The target is a DUF7344 domain-containing protein from Halobacteriales.

Target sequence: MTHGVDEATVRDKRLEDAGIDSNRLGDALDDPHCQYLLQYLRDTTGSASISDCATYVVSQITDSPQEEVSDDVLRRVQTWFYHGQLPMLDEHGVVEFDPDSRTVRLADDSPV

Starting nanobody, numbered sequentially along the chain: EVQLVESGGGLVQAGGSLRLSCVASGITLGNNFLAWYRQPPGNERDWVATISGGSTAYADSVKGRFTVSRDNAKNTLYLQMNSLEPEDTATYYCWDFKRDIWGQGTLVTVSS

A model of the two together, with the target as the first chain:
């Protein structure tokens, strides 16, 4: 079976992909923290550190200048990004997360 | 006025279970970014678990044993702790990211 001109096969693959991605991504896209994270990444050329991502997201959620964001709050948000949000987005092909360098970028073939 | 109050701590034998509650007053928890931290005697506060929207993440030391959840009708955050070990002995705190507020803590002691 080929995926080229076989419309039934292509449709079946798209439905499987969309169903899996939309269930997981739907929950994430309803989360304002994820929405601001993705906005930041769309506006950033190349990779960003999770520290920079956390600073932006915290400033947006709290409506505070970035220089006024507490280091303790930033560390706790980075913990969430590192252990929860970024691994999930990476798993779904939305971002490319490098846990060793603690950097992330929007994936070239992101479904969102 | 605005408070988070933890309860449900106590003395339990190793292998036992406890459920901690964090009741909010003066604010609505909703789908907010909320976390549990713990402070073992003589040590710093360590991250335990986070819930944001419908997503959760856990420290490696508690994965599979602890479950964070919330009940918005009761404005309450929960931590279900199973298979407790002596190293889980700590004061447990809930934390609200948006307002950067903590509860007063509830002591959990796990005896061998």
């Amino acid at each position: 079976m080929t995926h080229g001109v076989d419309e039934a096969t292509v449709r079946d693959k798209r439905l499987e992909d969309a169903g899996i991605d939309s269930n997981r991504l739907g929950d994430a896209l309803d989360d304002p923290h994820c929405q601001y994270l993705l906005q930041y990444l769309r506006d950033t050329t190349g990779s960003a550190s999770i520290s920079d991502c956390a600073t932006y997201v915290v400033s947006q959620i709290t409506d505070s200048p970035q220089e006024e964001v507490s280091d303790d709050v930033l560390r706790r948000v980075q913990t969430w990004f590192y252990h929860g949000q970024l691994p999930m987005l990476d798993e779904h092909g939305v971002v490319e997360f490098d846990p060793d360098s603690r950097t992330v970028r929007l994936a070239d073939d992101s479904p969102v | 006025e605005v408070q988070l109050v933890e309860s449900g701590g106590g003395l339990v034998q190793a292998g036992g279970s406890l459920r901690l509650s964090c009741v909010a007053s003066g604010i609505t928890l909703g789908n907010n970014f909320l976390a549990w931290y713990r402070q073992p005697p003589g040590n710093e506060r360590d991250w335990v678990a986070t819930i944001s929207g419908g997503s959760t993440a856990y420290a490696d030391s508690v994965k599979g044993r602890f479950t964070v959840s919330r009940d918005n009708a009761k404005n309450t955050l929960y931590l279900q702790m199973n298979s407790l070990e002596p190293e889980d002995t700590a004061t447990y705190y809930c934390w609200d990211f948006k307002r950067d507020i903590w509860g007063q803590g509830t002591l959990v002691t796990v005896s061998s």

All structures and outcomes here are computed predictions, and none has been tested experimentally.

## Trial 1: D100E

With D100E in CDR3, the binder was predicted to bind far less readily than the starting design. Aspartate had touched target V73 and formed a salt bridge with target R76, whereas the variant could not be placed confidently. Glutamate keeps the charge but adds a carbon, so reach may matter here.

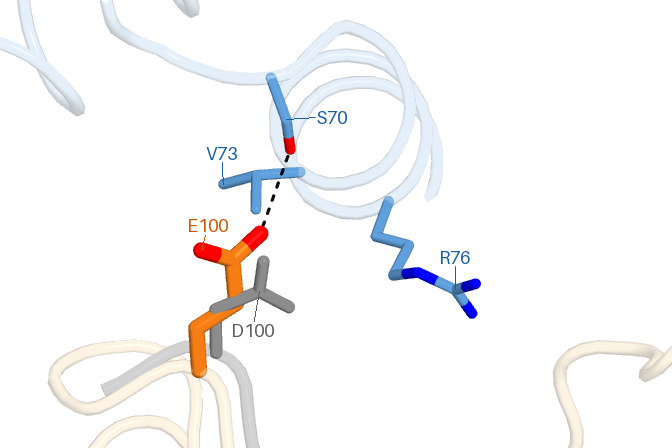
D100E near target S70, V73 and R76, with the old side chain gray, the new one orange and target residues blue. Each close-up shows one of several predicted models, with close polar atoms joined by dashes; only those that persist from model to model count as bonds in the text.

## Trial 2: W95V

W95V, also in CDR3, was a large predicted regression from the current lead, still the starting design. Tryptophan had rested against target V73 and R76, and no reliable pose emerged without it. Valine was probably too small to cover that surface.

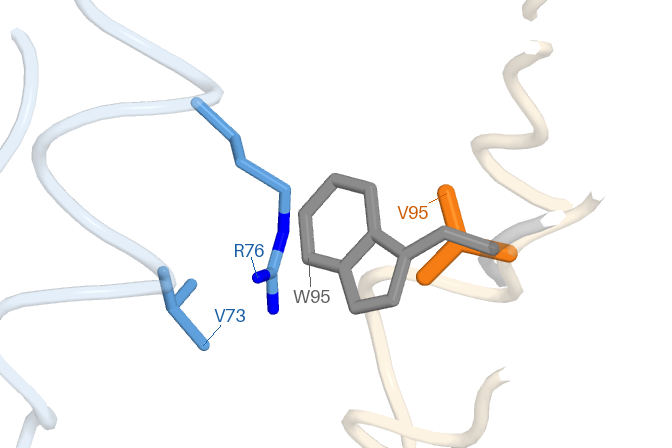
W95V beside target V73 and R76.

## Trial 3: S55G

Here's what S55G did in CDR2: it lowered predicted affinity. Serine had sat against target W80, while glycine only grazed target R24. Removing the side chain may have cost useful packing and loosened the loop.

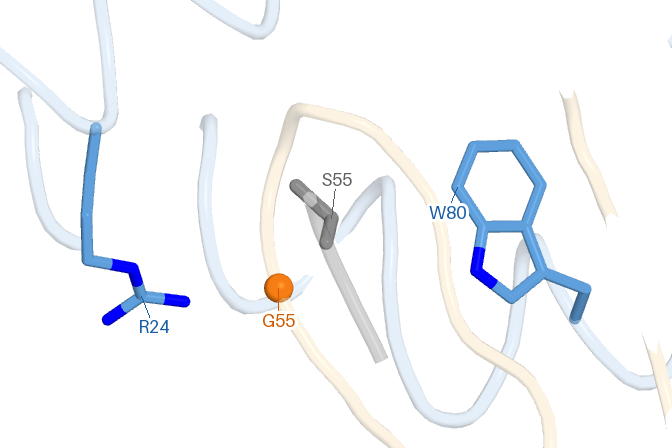
S55G with target R24 and W80.

## Trial 4: S55D

Set against the current lead, S55D was predicted to underperform. Aspartate gained a salt bridge to target R24 but gave up serine's contact with target W80. The new charge pair apparently did not repay that loss.

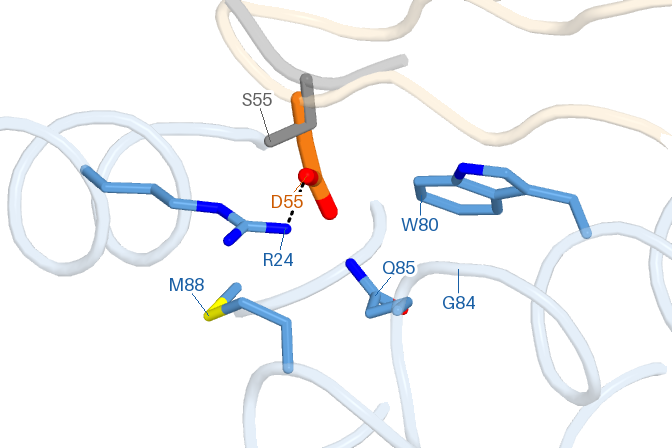
S55D among target residues including R24, W80 and M88.

## Trial 5: F97S

Carrying F97S in CDR3, the binder was expected to bind less readily. Phenylalanine had nestled among target H33, V58, I61, V73 and V77, but serine merely brushed V73. A small polar group seemed poorly suited to this largely hydrophobic patch.

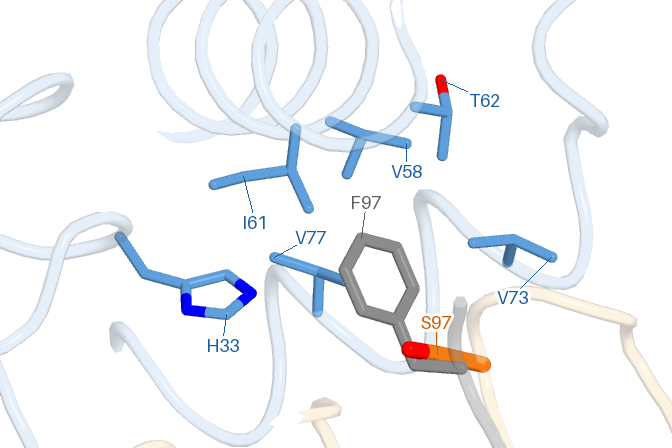
F97S facing target H33, V58, I61, T62, V73 and V77.

## Trial 6: F97P

F97P marked a steep predicted decline from the current lead. Phenylalanine's hydrophobic contacts gave way to a complex too uncertain to interpret. Proline has little reach and restricts the backbone, either of which could have hurt.

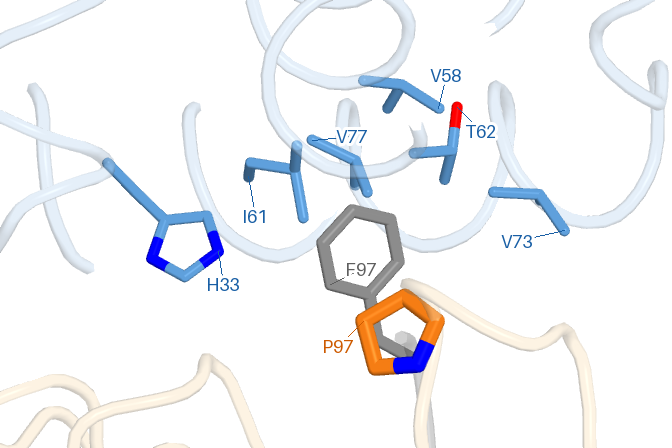
F97P with nearby target residues, including V58, I61 and V77.

## Trial 7: N32R

The effect of N32R in CDR1 was a large rise in predicted affinity, and this variant became the current lead. Neither residue made steady contact with the target, so direct contacts did not explain the gain. Elsewhere, binder F97 picked up target T62 and binder K98 reached target I61, suggesting an indirect effect on how CDR3 sat.

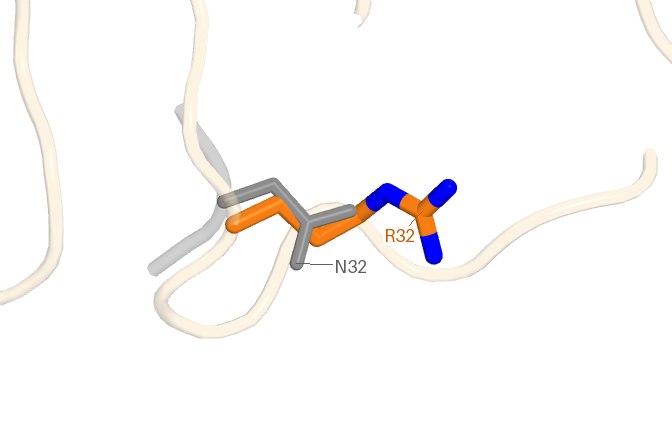
N32R, with no target residue close enough to be drawn.

## Trial 8: A57S and D100N

Together, A57S in CDR2 and D100N fell far short of the current lead in the predictions. Alanine had touched target W80 and aspartate had paired with target R76, but the variant had no dependable pose. Losing the charge was a plausible cause, though neither substitution was tested alone.

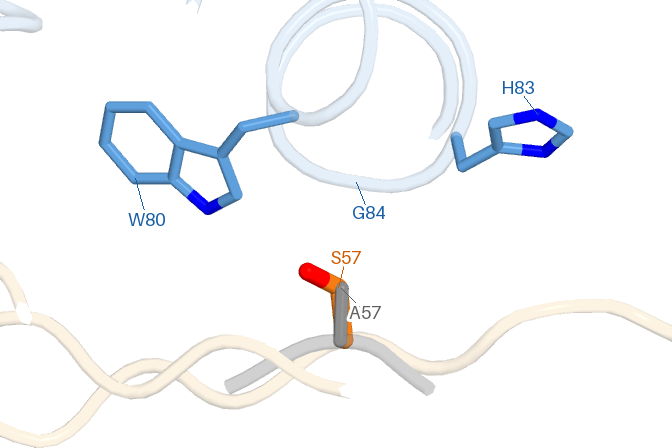
A57S near target W80, H83 and G84.

## Trial 9: F33M and G54L

With F33M in CDR1 and G54L in CDR2, the binder was predicted to bind more readily, and both were carried forward. Methionine kept phenylalanine's contacts with target H33 and W80 but lost V77. Leucine settled against target D27, which glycine had hardly reached. This trial could not divide the credit between them.

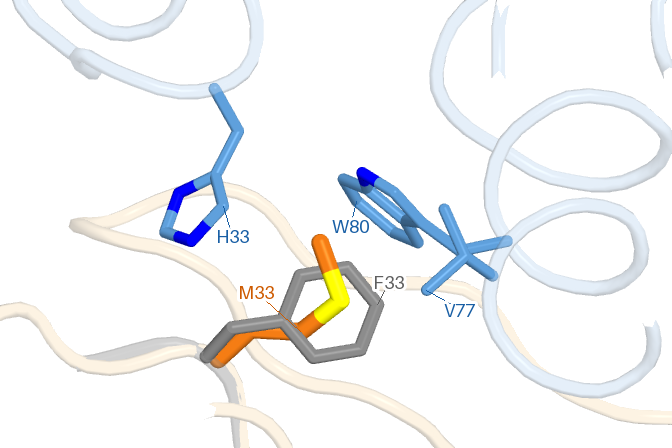
F33M beside target H33, V77 and W80.

## Trial 10: M33I

M33I was a major predicted step back from the current lead. Methionine had lain against target H33 and W80, while the isoleucine variant found no convincing placement. Isoleucine branches next to the backbone, unlike methionine or phenylalanine, and may have crowded the site.

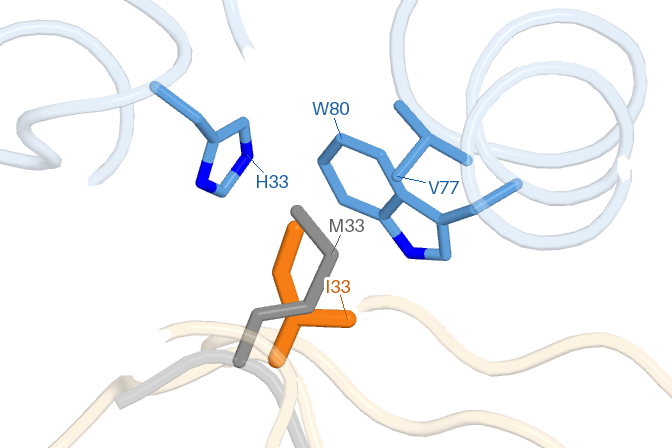
M33I with target H33, V77 and W80.

## Trial 11: T50F and D100E

Here's what T50F in CDR2 and D100E did together: they sharply lowered predicted affinity. Phenylalanine kept threonine's contact with target W80 and added T79, while glutamate stayed on target V73 without the R76 salt bridge. Binder W95, F97 and K98 also lost target V73, T62 and I61, respectively. The missing bridge fit the earlier D100E result, but T50F may have contributed too.

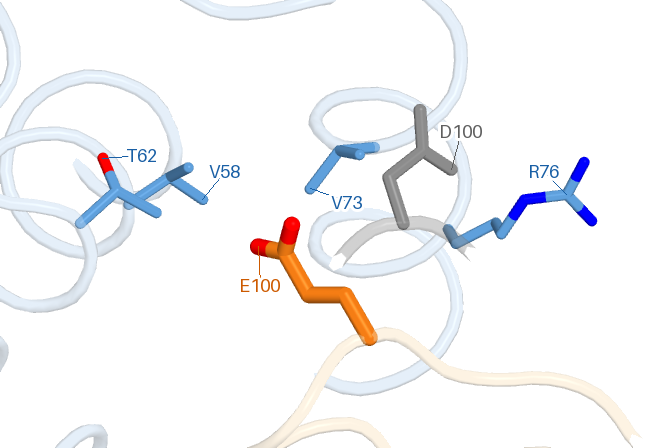
D100E with target V58, T62, V73 and R76.

## Trial 12: T50V

Compared with the current lead, T50V was predicted to underperform by a wide margin. Like threonine, valine touched target W80, although binder F97 lost target T62. Threonine and valine are similar in shape, so the hydroxyl may have mattered in a way the contacts did not reveal.

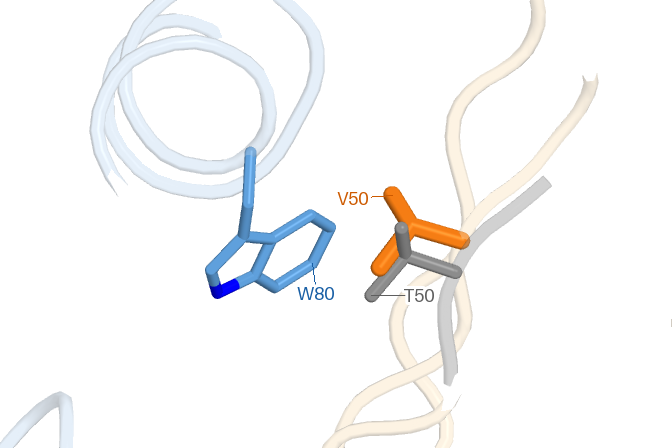
T50V next to target W80.

## Trial 13: L54N

After L54N, the binder was expected to bind about as before, and the current lead kept leucine. Both side chains rested on target D27, suggesting that this contact did not require a hydrophobic residue.

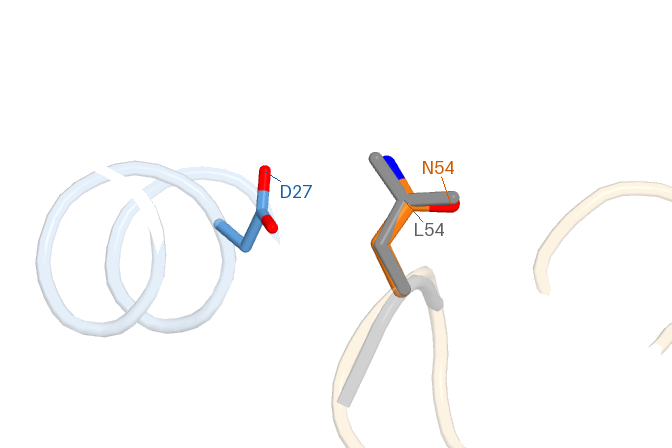
L54N next to target D27.

## Trial 14: S55Y

S55Y brought a large predicted regression from the current lead. Tyrosine retained serine's contact with target W80 and added target R24, A28 and M88, but binder F97 and K98 lost target T62 and I61. The bulky ring may have shifted the binder, gaining CDR2 contacts at the expense of CDR3.

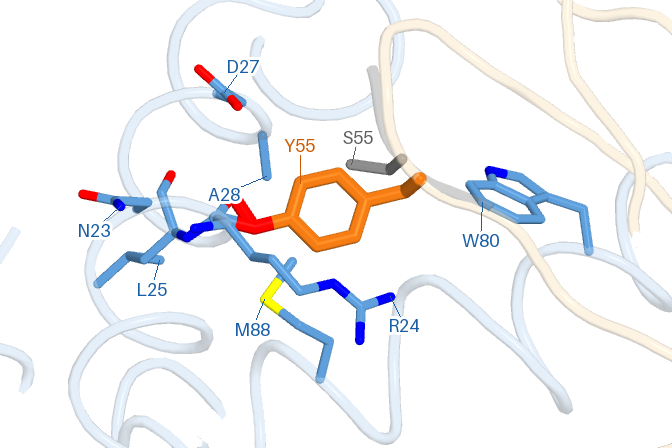
S55Y among target residues including R24, A28, W80 and M88.

## Trial 15: F97L

The effect of F97L was to raise predicted affinity, and it joined the current lead. Leucine held on to target V58, I61 and V77 while releasing H33, T62 and V73, and binder N31 gained target P32. A smaller side chain that remained hydrophobic may have let the neighboring CDR1 settle closer.

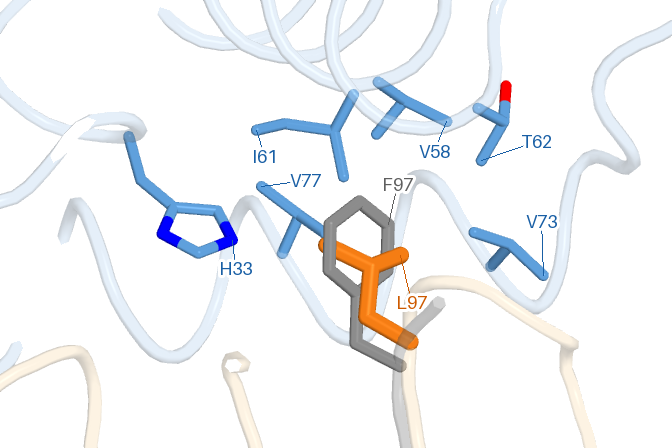
F97L facing target H33, V58, I61, T62, V73 and V77.

## Trial 16: D100I

Against the current lead, D100I fared far worse in the predictions. Isoleucine kept the contact with target V73 and added T62, but could not replace aspartate's salt bridge to target R76. Extra packing seemed a poor trade for that charge pair.

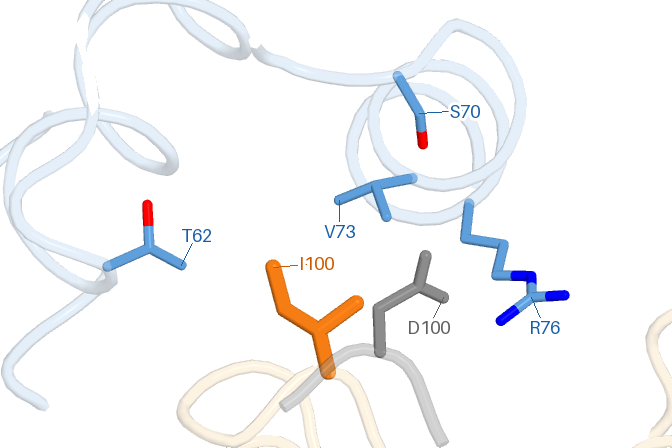
D100I near target T62, S70, V73 and R76.

## Trial 17: L97R and D100N

With L97R and D100N, the binder was predicted to bind far less readily, and no trustworthy pose emerged. Arginine put a charge where leucine had met target V58, I61 and V77, while asparagine removed the charge facing target R76. Either or both could have been responsible.

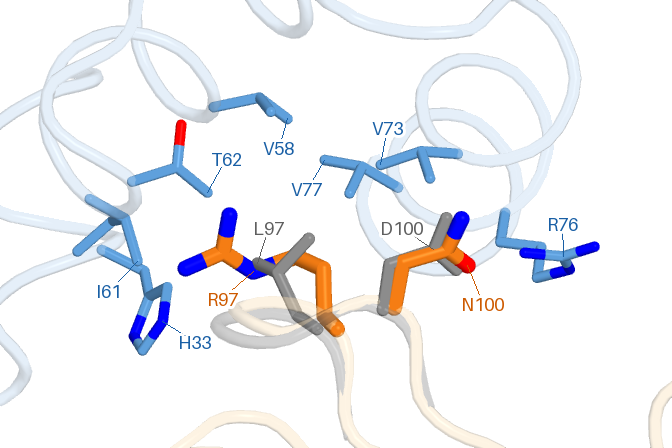
L97R and D100N laid onto the earlier design's pose, near target residues including V58, I61, R76 and V77.

## Trial 18: M33F

M33F made essentially no predicted difference from the current lead, so methionine stayed. Both residues touched target W80, with phenylalanine exchanging target H33 for V77. This hinted that G54L drove the gain in trial 9, although binder position 97 had changed since then.

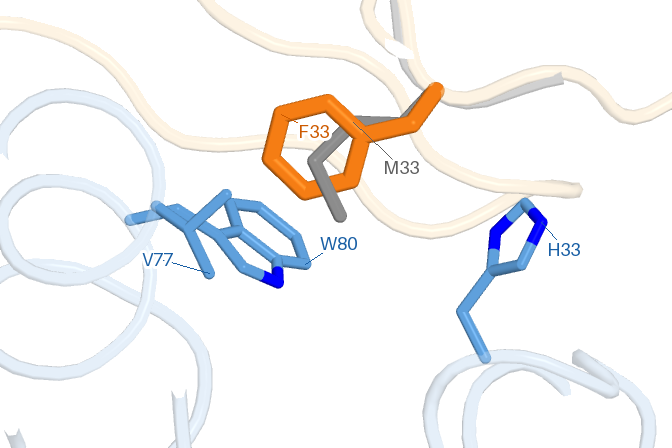
M33F with target H33, V77 and W80, the old binder laid onto the new pose.

## What this target wants from a binder

The best design combined N32R, F33M, G54L and F97L. It had a confidently modelled interface and was predicted to be far better than the start.

Final sequence: EVQLVESGGGLVQAGGSLRLSCVASGITLGNRMLAWYRQPPGNERDWVATISGLSTAYADSVKGRFTVSRDNAKNTLYLQMNSLEPEDTATYYCWDLKRDIWGQGTLVTVSS

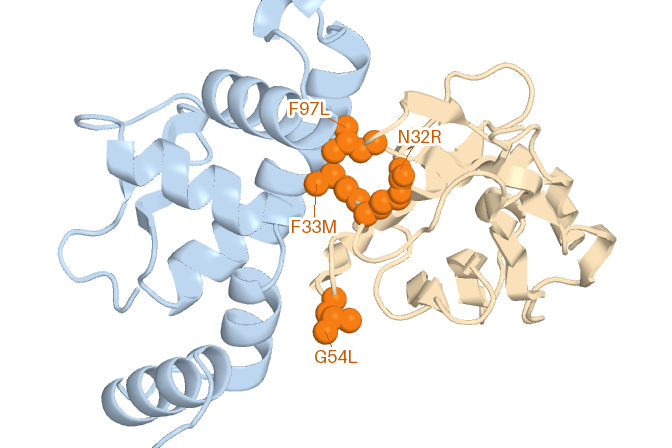
The final complex, with the target pale blue, the binder pale orange and side chains that differ from the start as orange spheres.

Around target R76, the predictions favored the short acidic side chain of binder D100 and the large ring of W95, alongside framework Y37 and W102, which were never varied. For the helical patch of target V58, I61 and V77, they favored a hydrophobic binder residue at 97, with leucine ahead of phenylalanine.

Around target W80, they favored small hydroxyl-bearing binder residues, T50 and S55, with methionine or phenylalanine at 33. Binder S52, also never varied, hydrogen-bonded to target D31 and H33. Leucine and asparagine served about equally at binder position 54, and arginine at 32 helped without a steady contact of its own.

On the binder, the predictions argued against lengthening or neutralizing D100, shrinking W95, and placing serine or proline at 97, isoleucine at 33 or valine at 50. Glycine, aspartate and tyrosine all fared worse than serine at 55, even though aspartate added a salt bridge and tyrosine touched more of the target.